# Designing an antibody against a Spirochaetales cofactor biosynthesis protein

The target is a dinitrogenase iron-molybdenum cofactor biosynthesis domain-containing protein from Spirochaetales.

Target sequence: MADKEKTVESSPSKYRVAVASTDGESVNIHYGKSNLFYIYYVDDETGYDLVEKRSVTPVCQDGSHVKSDMEESVKQFKDCKYVVASRIGAGALQALTSSGIISMELPGSIDDAILKVWKYNRVQGLFSNLQSE

Starting antibody Fv, numbered sequentially along its heavy (H:) and light (L:) chains: VH: QVQLQQSGAELVKPGASVKISCKASGYISTRAIFNWVKQRPGKGLEWIGQISLKTGSTNYNGKFKGKATLTADKSSSTAYMQFSSLTSEDSAVYFCARSNFLDPHVLYYWGQGTTLTVSS VL: DIQMTQTTSSLSASLGDRVSISCRASQDIENELNWYQQKPDGTVKLLIHYTKLLASGVPSRFSGSGFGTDYSLTITNLEQEDIATYFCQQSYSSTVTFGAGTKLEIK

The two are predicted to dock like this:
């Protein structure tokens, strides 16, 4: 239990990033409105590759959503460390965070978004290992 | 798991050209970048340049521009370095090494090295 | 080009010792500092990237520190397999440069 954060200090990271996208090129859609997520596998040593196009049911199909629907929606991404969309509402943010998933609003190209996620993840590794500098 | 296998040792005369290969095996990302590093005895390591497997884009150390030419064959996951106008200063061990698009100047995997001897 | 200086060319130490190897950059490289190990048979591997991050499979007795222009590699509980030459390298510039190396010997 007490050692969950220790794994960040010594190894290259391998993780999945789910990206909300309508075209597979850009981060261009709100988390709750997307029916399609592009799942990337990121490995510090080898780079990143698309590994899955995941169809999902949008939470905000007709402008309504409840807390339990949002909680069920985020379970679709439990294999992902990060979720990226152009916009992420407060309810989605809450549900993703509660599931241990880091969400980011990164509109623009998917390649730029993945690079930003990677830079963030690398710096997080340093903070886990930093002493009094 | 990822392995880089380089072509064998070369013995050549001054003024000649040589082409050294580096074949990647194991998991091969489309975003891999091949780097080349020169090591002369007692002189340490000199980075020659890199080539993207996906795009064919190159970046050279200015010291080696015009001397080394980097190419790659995506279908065989093989990078090549060709030298021209060889001199005794080019006698060295040459390593290939892999980086990637996210961190293009960190050399995560290394080949075994290829010894080049330029002798009259 | 960014010059990387390893002022110590060789070190002698005993098994179980703690040793540190220094590396200085000619300018601030913002933690883009990496360490490589070259064994006597000539094989090279990455030990540490981004100052402190261990590469896959590298034992935790290796550690890195530093910032700005001054960096170091520390090896604790020195083992026979640690006989090697250690190179620092900056990845800040589009032109990669290495330190001259520090040869570690076990006495």
């Amino acid at each position: 239990m007490a050692d969950k954060e220790k794994t960040v200090e010594s190894s290259p990271s391998k993780y999945r990033v789910a990206v909300a996208s309508t075209d597979g090129e850009s981060v261009n859609i709100h988390y709750g409105k997307s029916n399609l997520f592009y799942i990337y596998y990121v490995d510090d040593e080898t780079g990143y590759d698309l590994v899955e196009k995941r169809s999902v049911t949008p939470v905000c199909q007709d402008g309504s959503h409840v807390k339990s629907d949002m909680e069920e929606s985020v379970k679709q991404f439990k294999d992902c460390k990060y979720v990226v969309a152009s916009r992420i509402g407060a309810g989605a943010l809450q549900a993703l965070t509660s599931s241990g998933i880091i969400s980011m609003e990164l509109p623009g190209s998917i390649d730029d978004a993945i690079l930003k996620v990677w830079k963030y993840n690398r710096v997080q590794g340093l903070f886990s290992n930093l002493q009094s500098e | 798991q990822v392995q880089l296998q380089q072509s064998g040792a070369e013995l050549v005369k001054p003024g000649a050209s040589v082409k050294i290969s580096c074949k990647a095996s194991g998991y091969i990302s489309t975003r891999a970048i091949f780097n080349w590093v020169k090591q002369r005895p007692g002189k340490g390591l000199e980075w020659i340049g890199q080539i993207s497997l996906k795009t064919g884009s190159t970046n050279y150390n200015g010291k080696f521009k015009g001397k080394a030419t980097l190419t790659a064959d995506k279908s065989s996951s093989t990078a090549y370095m060709q030298f021209s106008s060889l001199t005794s200063e080019d006698s060295a061990v040459y390593f290939c090494a892999r980086s990637n698009f996210l961190d293009p100047h960190v050399l995560y995997y290394w080949g075994q090295g290829t010894t080049l001897t330029v002798s009259s | 080009d960014i010059q990387m200086t390893q002022t110590t060319s060789s070190l002698s130490a005993s098994l179980g010792d703690r040793v540190s190897i220094s590396c200085r950059a000619s300018q601030d490289i913002e933690n883009e500092l990496n360490w490589y190990q070259q064994k006597p048979d000539g094989t090279v591997k990455l030990l540490i990237h981004y100052t402190k991050l261990l590469a896959s499979g590298v034992p935790s007795r290796f550690s890195g520190s530093g910032f700005g222009t001054d960096y170091s590699l520390t090896i604790t509980n020195l083992e026979q397999e640690d006989i090697a030459t250690y190179f620092c390298q900056q990845s800040y510039s589009s032109t990669v440069t290495f330190g001259a190396g520090t040869k570690l010997e076990i006495k």

All structures and binding effects here are computed predictions, not measurements.

## The light-chain loops and CDR-H3

What is the net effect on binding of L:N31F + L:K52A? A large predicted gain over the start, and this variant becomes the parent sequence. L:Asn31 has no lasting contact, whereas phenylalanine lies against target Leu126 and Phe127. L:Ala52 trades the lysine's contact with target Leu126 for one with Leu130 and a backbone hydrogen bond to Asn129. Covering this hydrophobic patch probably helps, though neither substitution is tested alone.

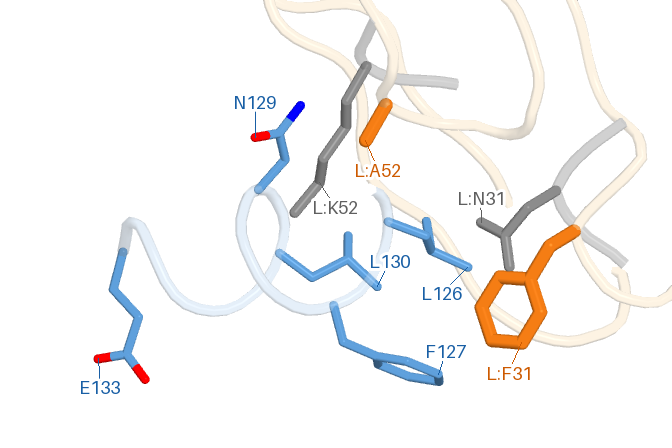
L:N31F + L:K52A near target Leu126, Phe127, Asn129 and Leu130, with old side chains gray, new ones orange and target residues blue. These views use one predicted model apiece and draw its polar contacts as dashes; a bond that most other predictions lack is treated as absent in the text.

Does H:I28T + H:D103S retain less affinity than the parent sequence? No, predicted affinity is about the same, and the parent stays. H:28 makes no steady contact either way. H:Ser103 still touches target Trp118 but lacks the aspartate's salt bridge to Arg122, suggesting that this bridge is dispensable.

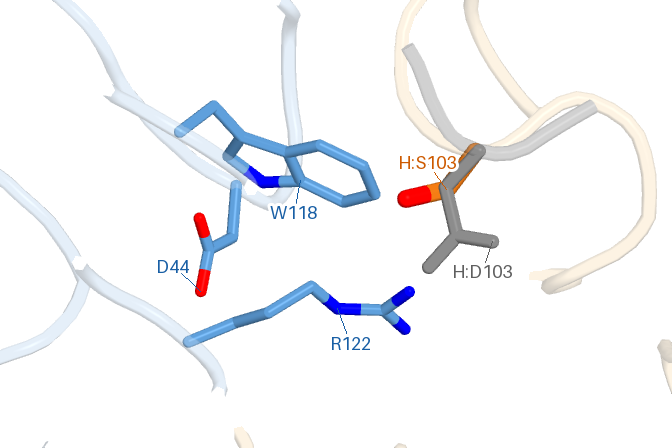
H:D103S with target Asp44, Trp118 and Arg122.

If L:F31N + L:E32L were the only difference, would binding remain the same? No, it is predicted to fall sharply, and the pair is dropped. The aromatic contact with target Leu126 and Phe127 disappears, while uncharged L:Leu32 only grazes target Arg122, the glutamate's salt-bridge partner. Either loss could be responsible.

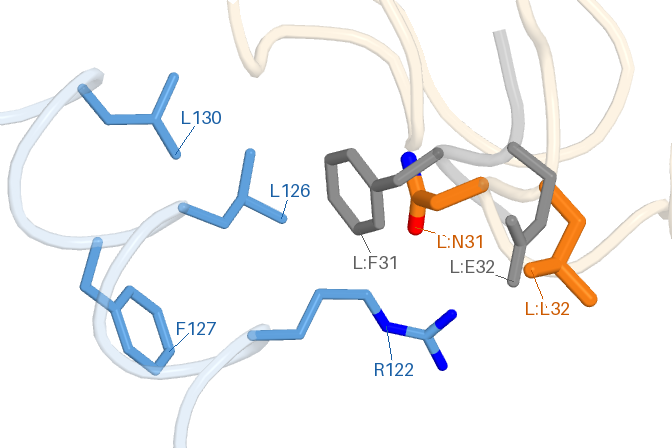
L:F31N + L:E32L with target Arg122, Leu126 and Phe127.

What does L:F31N + L:L53N do to binding overall? It brings a large predicted loss and is discarded. L:Asn53 hydrogen-bonds to target Asn129 in place of leucine's contact with Gly125, and L:31 again leaves the hydrophobic patch. The new polar bond apparently cannot make up for the lost nonpolar contacts.

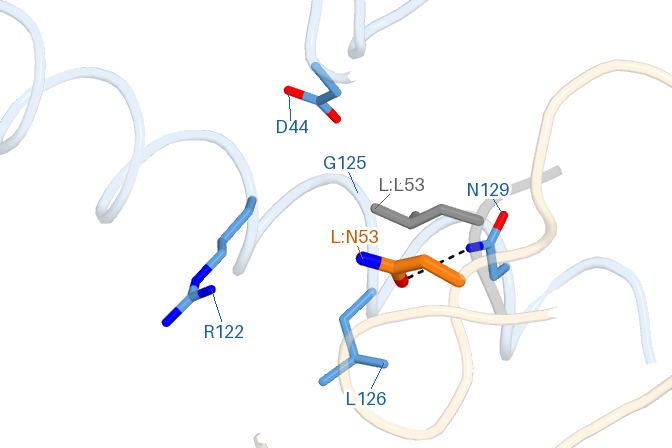
L:L53N with target Gly125, Leu126 and Asn129.

Is affinity lower with H:Y108L + L:Y50F? Yes, predicted affinity drops, so the parent stands. L:Phe50 keeps the tyrosine's contacts with target Arg122, Val123 and Leu126. H:Leu108 still touches target Glu45 but loses Asp44, backbone hydrogen bond included, and neighbouring H:Tyr109 loses its packing too. The heavy-chain substitution therefore looks the likelier cause.

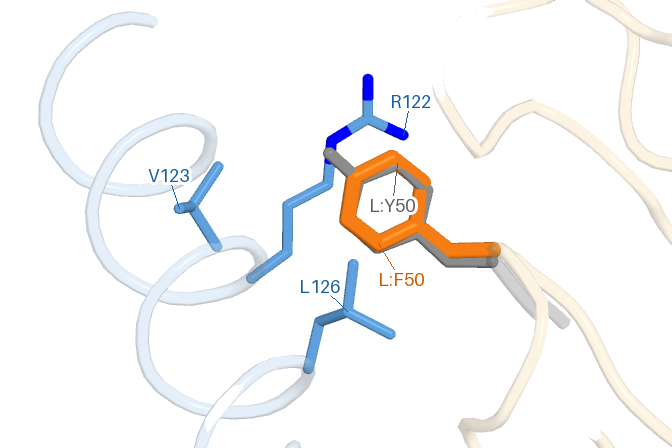
L:Y50F with target Arg122, Val123 and Leu126.

Would binding hold steady with only H:L102V + L:F31L changed? No, modelled binding weakens greatly, and neither is kept. The shorter H:Val102 reaches target Tyr48, Leu115 and Trp118 but no longer Gly47, and H:Asp103 loses its salt bridge. L:Leu31 merely brushes target Leu126 and misses Phe127. Both side chains remain hydrophobic, so size and shape seem to matter at one site or both.

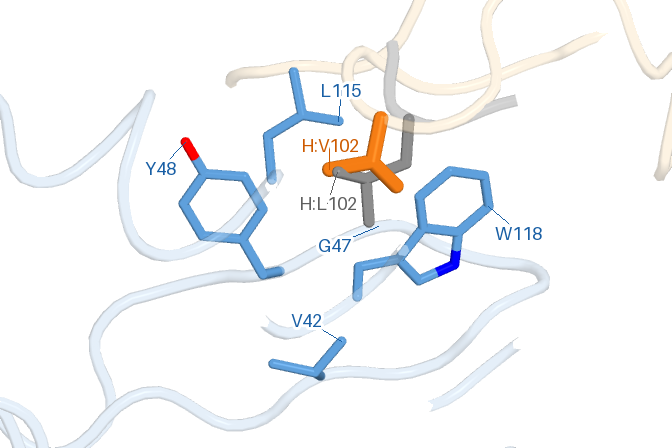
H:L102V with target Gly47, Tyr48, Leu115 and Trp118.

## Around the target's Asp44–Glu45 loop and Leu126 helix

What is the net effect of H:I33Y + H:Y109F? A predicted gain, and both join the parent sequence. H:Phe109 stays against target Glu45 and Thr46 but gives up the tyrosine's hydrogen bond to Glu45. H:33 has no stable target contact before or after, so the contacts do not explain the improvement.

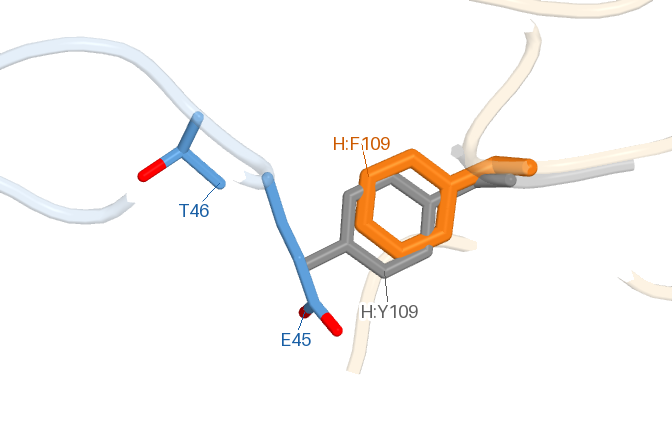
H:Y109F with target Glu45 and Thr46.

Does H:H105N + L:T95P hold the target less tightly than this new parent? No, computed affinity is roughly unchanged, and the pair is not adopted. Neither position engages the target steadily with either side chain.

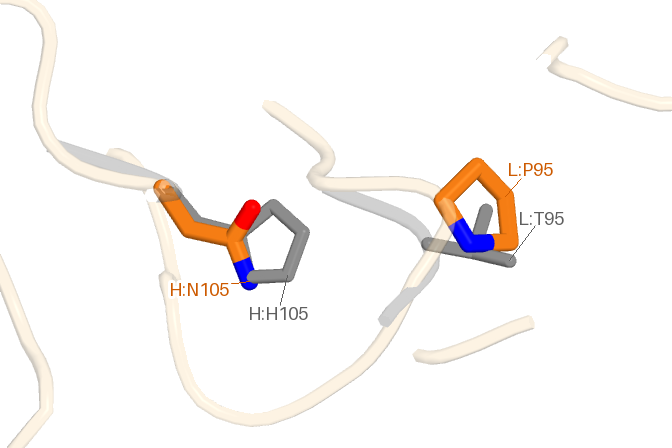
H:H105N + L:T95P, with no target residue close enough to draw.

If H:Y108F + L:F31L + L:A52V were the only difference, would binding stay the same? Yes, approximately, in the prediction, and the parent is retained. H:Phe108 keeps a ring against target Asp44 and Glu45. L:Leu31 loses the hydrophobic patch, and L:Val52 only skims target Leu126, without the backbone bond to Asn129. New hydrogen bonds from H:Arg98 to target Thr46 and L:Ser56 to target Glu45 may compensate. Replacing L:Phe31 thus does not always bring a net cost.

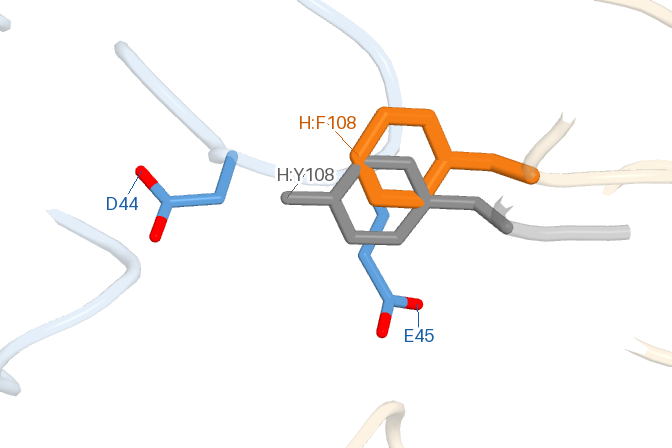
H:Y108F with target Asp44 and Glu45.

How does binding change on balance with H:F109Y + L:F31L + L:L53Y? It is predicted to weaken, so these are set aside. L:Tyr53 exchanges leucine's packing against target Arg122 and Gly125 for contact with Leu126 and hydrogen bonds to the Arg122 and Leu126 backbone. However, L:Leu31 disengages, L:Ala52 loses its bond to target Asn129, and H:Tyr109 misses target Thr46. Those losses may outweigh the new bonds.

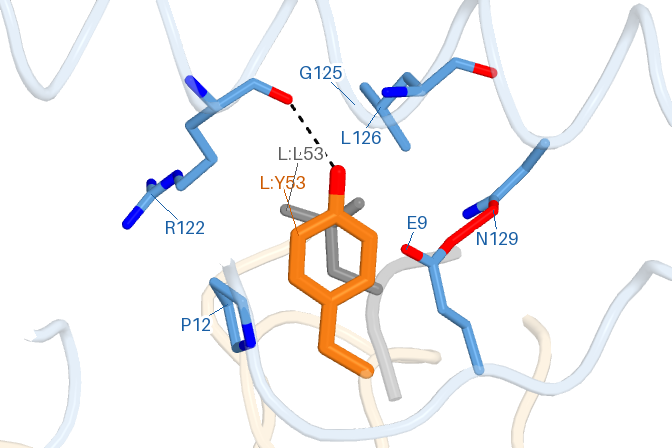
L:L53Y with target Arg122, Gly125, Leu126 and Asn129.

Does H:F109Y + L:L53F retain less affinity than the parent? Yes, far less by prediction, and it is dropped. H:Tyr109 keeps the same partners as phenylalanine, while L:Phe53 adds target Leu126 and Asn129 to leucine's contacts. Yet L:Phe31, L:Tyr50 and L:Ala52 lose their links to target Phe127, Val123 and Asn129, respectively. As with tyrosine, a ring at L:53 may crowd its neighbours.

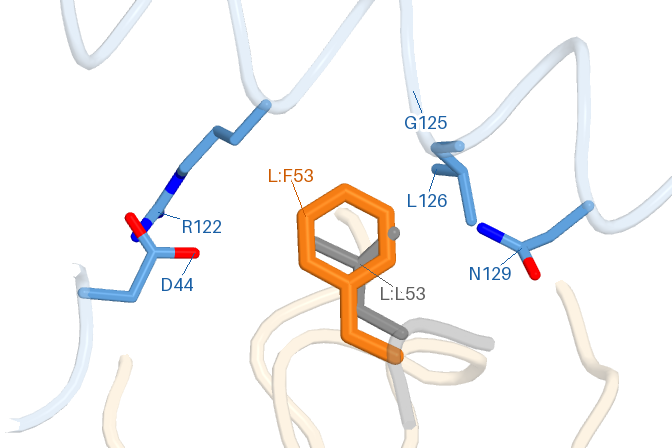
L:L53F with target Arg122, Gly125, Leu126 and Asn129.

## Charged side chains across the interface

Would binding be unchanged by H:Y108R + L:E30S + L:E32A? No, it is expected to decrease, and the parent stays. H:Arg108 keeps contact with target Asp44 and Glu45 and bonds to the Asp44 backbone, but forms no salt bridge with either acid. L:Ala32 removes the bridge to target Arg122, a plausible cost, while L:30 has no steady contact in either form.

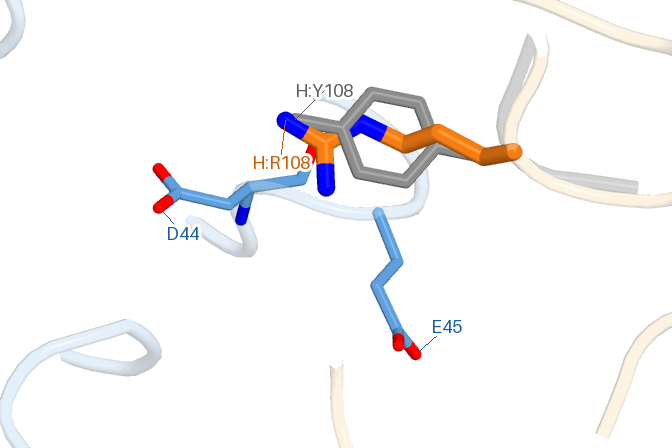
H:Y108R with target Asp44 and Glu45.

What is the net result of H:R31S + L:Y50Q? A large predicted loss, so neither is carried forward. H:Ser31 still contacts target Tyr48 but lacks arginine's salt bridge to Asp111. L:Gln50 offers only a hydrogen bond to target Arg122, where the ring spans Arg122, Val123 and Leu126. Both substitutions could contribute.

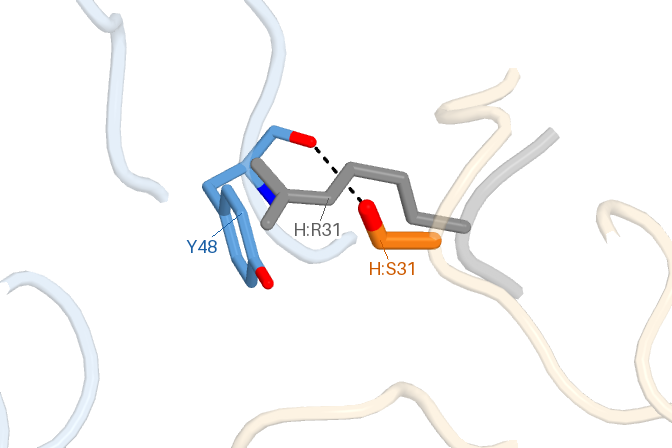
H:R31S beside target Tyr48, with the old binder laid onto the new pose.

Is affinity lower for H:Y108R + L:A52K + L:S94G? Yes, modelled affinity falls, and the variant is discarded. L:Lys52 touches target Leu126 and Asn129 but lacks alanine's backbone bond, and L:Phe31 slips off target Phe127. H:Arg108 again bonds to target Asp44 while H:Phe109 again loses target Thr46. L:94 makes no lasting contact. The long basic side chains may be unsettling nearby rings.

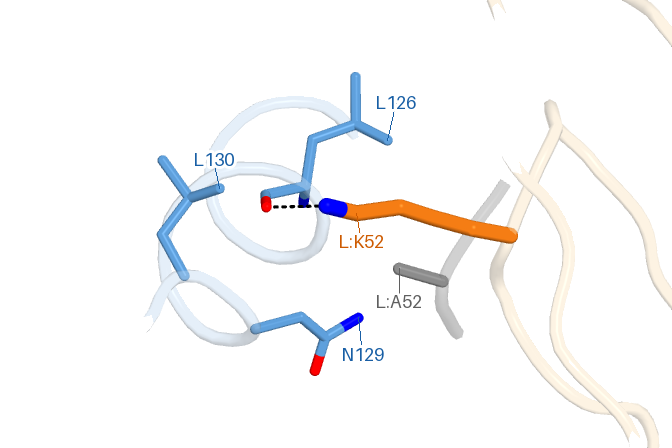
L:A52K with target Leu126, Asn129 and Leu130.

## The heavy-chain loops and target Trp118

If H:I28T + H:H105N + H:V106S were the only difference, would binding remain the same? No, it is predicted to increase, and all three enter the parent sequence. None contacts the target steadily before or after, although H:Arg98 gains a hydrogen bond to the backbone of target Thr46. An indirect effect on loop shape is possible. Only H:V106S is new to this round, but that does not isolate it as the cause.

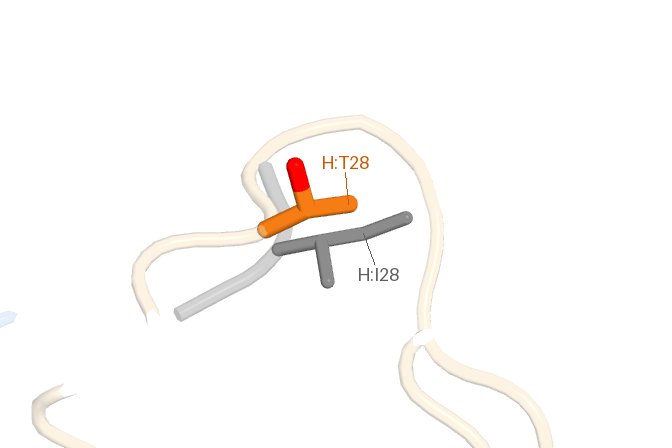
H:I28T, with no target residue near enough to show.

What is the net effect of H:L102T + L:E32W? A predicted loss, leaving the parent in place. Like valine, H:Thr102 keeps target Tyr48, Leu115 and Trp118 but falls short of Gly47. L:Trp32 meets target Trp118 at the expense of the Arg122 salt bridge. Shorter reach, lost charge pairing or both may be responsible.

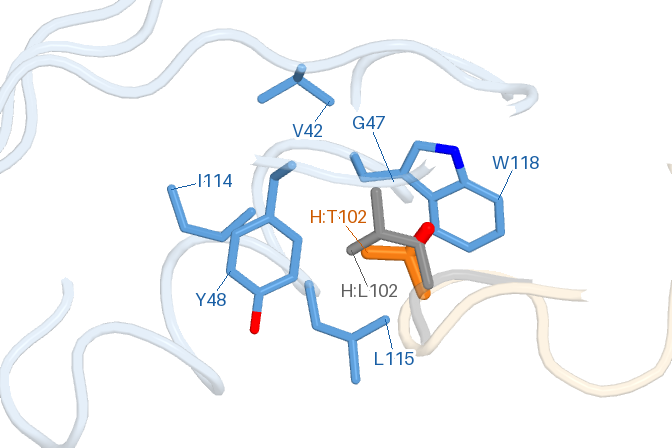
H:L102T with target Gly47, Tyr48, Leu115 and Trp118.

## The whole interface

The best design carries H:I28T + H:I33Y + H:H105N + H:V106S + H:Y109F + L:N31F + L:K52A. It is predicted to bind far better than the start, with a confidently modelled interface.

Final sequence: VH: QVQLQQSGAELVKPGASVKISCKASGYTSTRAYFNWVKQRPGKGLEWIGQISLKTGSTNYNGKFKGKATLTADKSSSTAYMQFSSLTSEDSAVYFCARSNFLDPNSLYFWGQGTTLTVSS VL: DIQMTQTTSSLSASLGDRVSISCRASQDIEFELNWYQQKPDGTVKLLIHYTALLASGVPSRFSGSGFGTDYSLTITNLEQEDIATYFCQQSYSSTVTFGAGTKLEIK

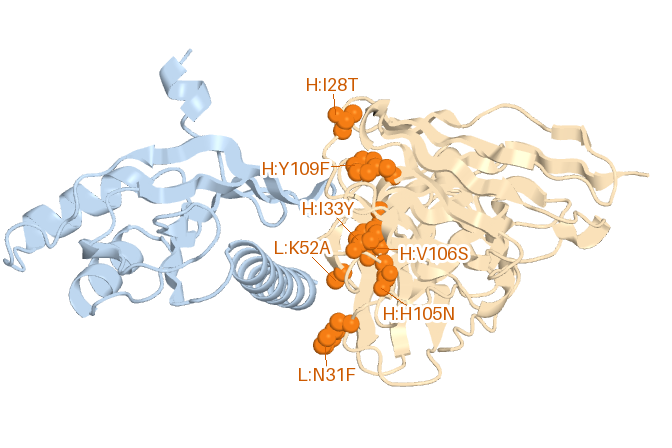
The final complex, with the target pale blue, the binder pale orange and side chains that differ from the start as orange spheres.

Every round combines substitutions, so the preference at any one position is an inference. Along the target helix from Arg122 to Asn129, the predictions favor aromatic rings at L:31 and L:50, a small residue at L:52 and leucine at L:53. They also favor glutamate at L:32 opposite target Arg122, since every variant replacing it fares worse.

On the heavy chain, they favor leucine at H:102, long enough to span target Gly47, Tyr48, Leu115 and Trp118, and rings at H:108 and H:109 against target Asp44 to Thr46. H:Tyr27, H:Arg31, H:Arg98 and H:Asn100 add hydrogen bonds along target Asp44 to Asp49, mostly to its backbone. Loop positions without direct contacts can matter too.

The predictions discourage short beta-branched residues at H:102, leucine or arginine at H:108, lysine at L:52, rings at L:53, and polar amides in place of the hydrophobic side chains facing the helix.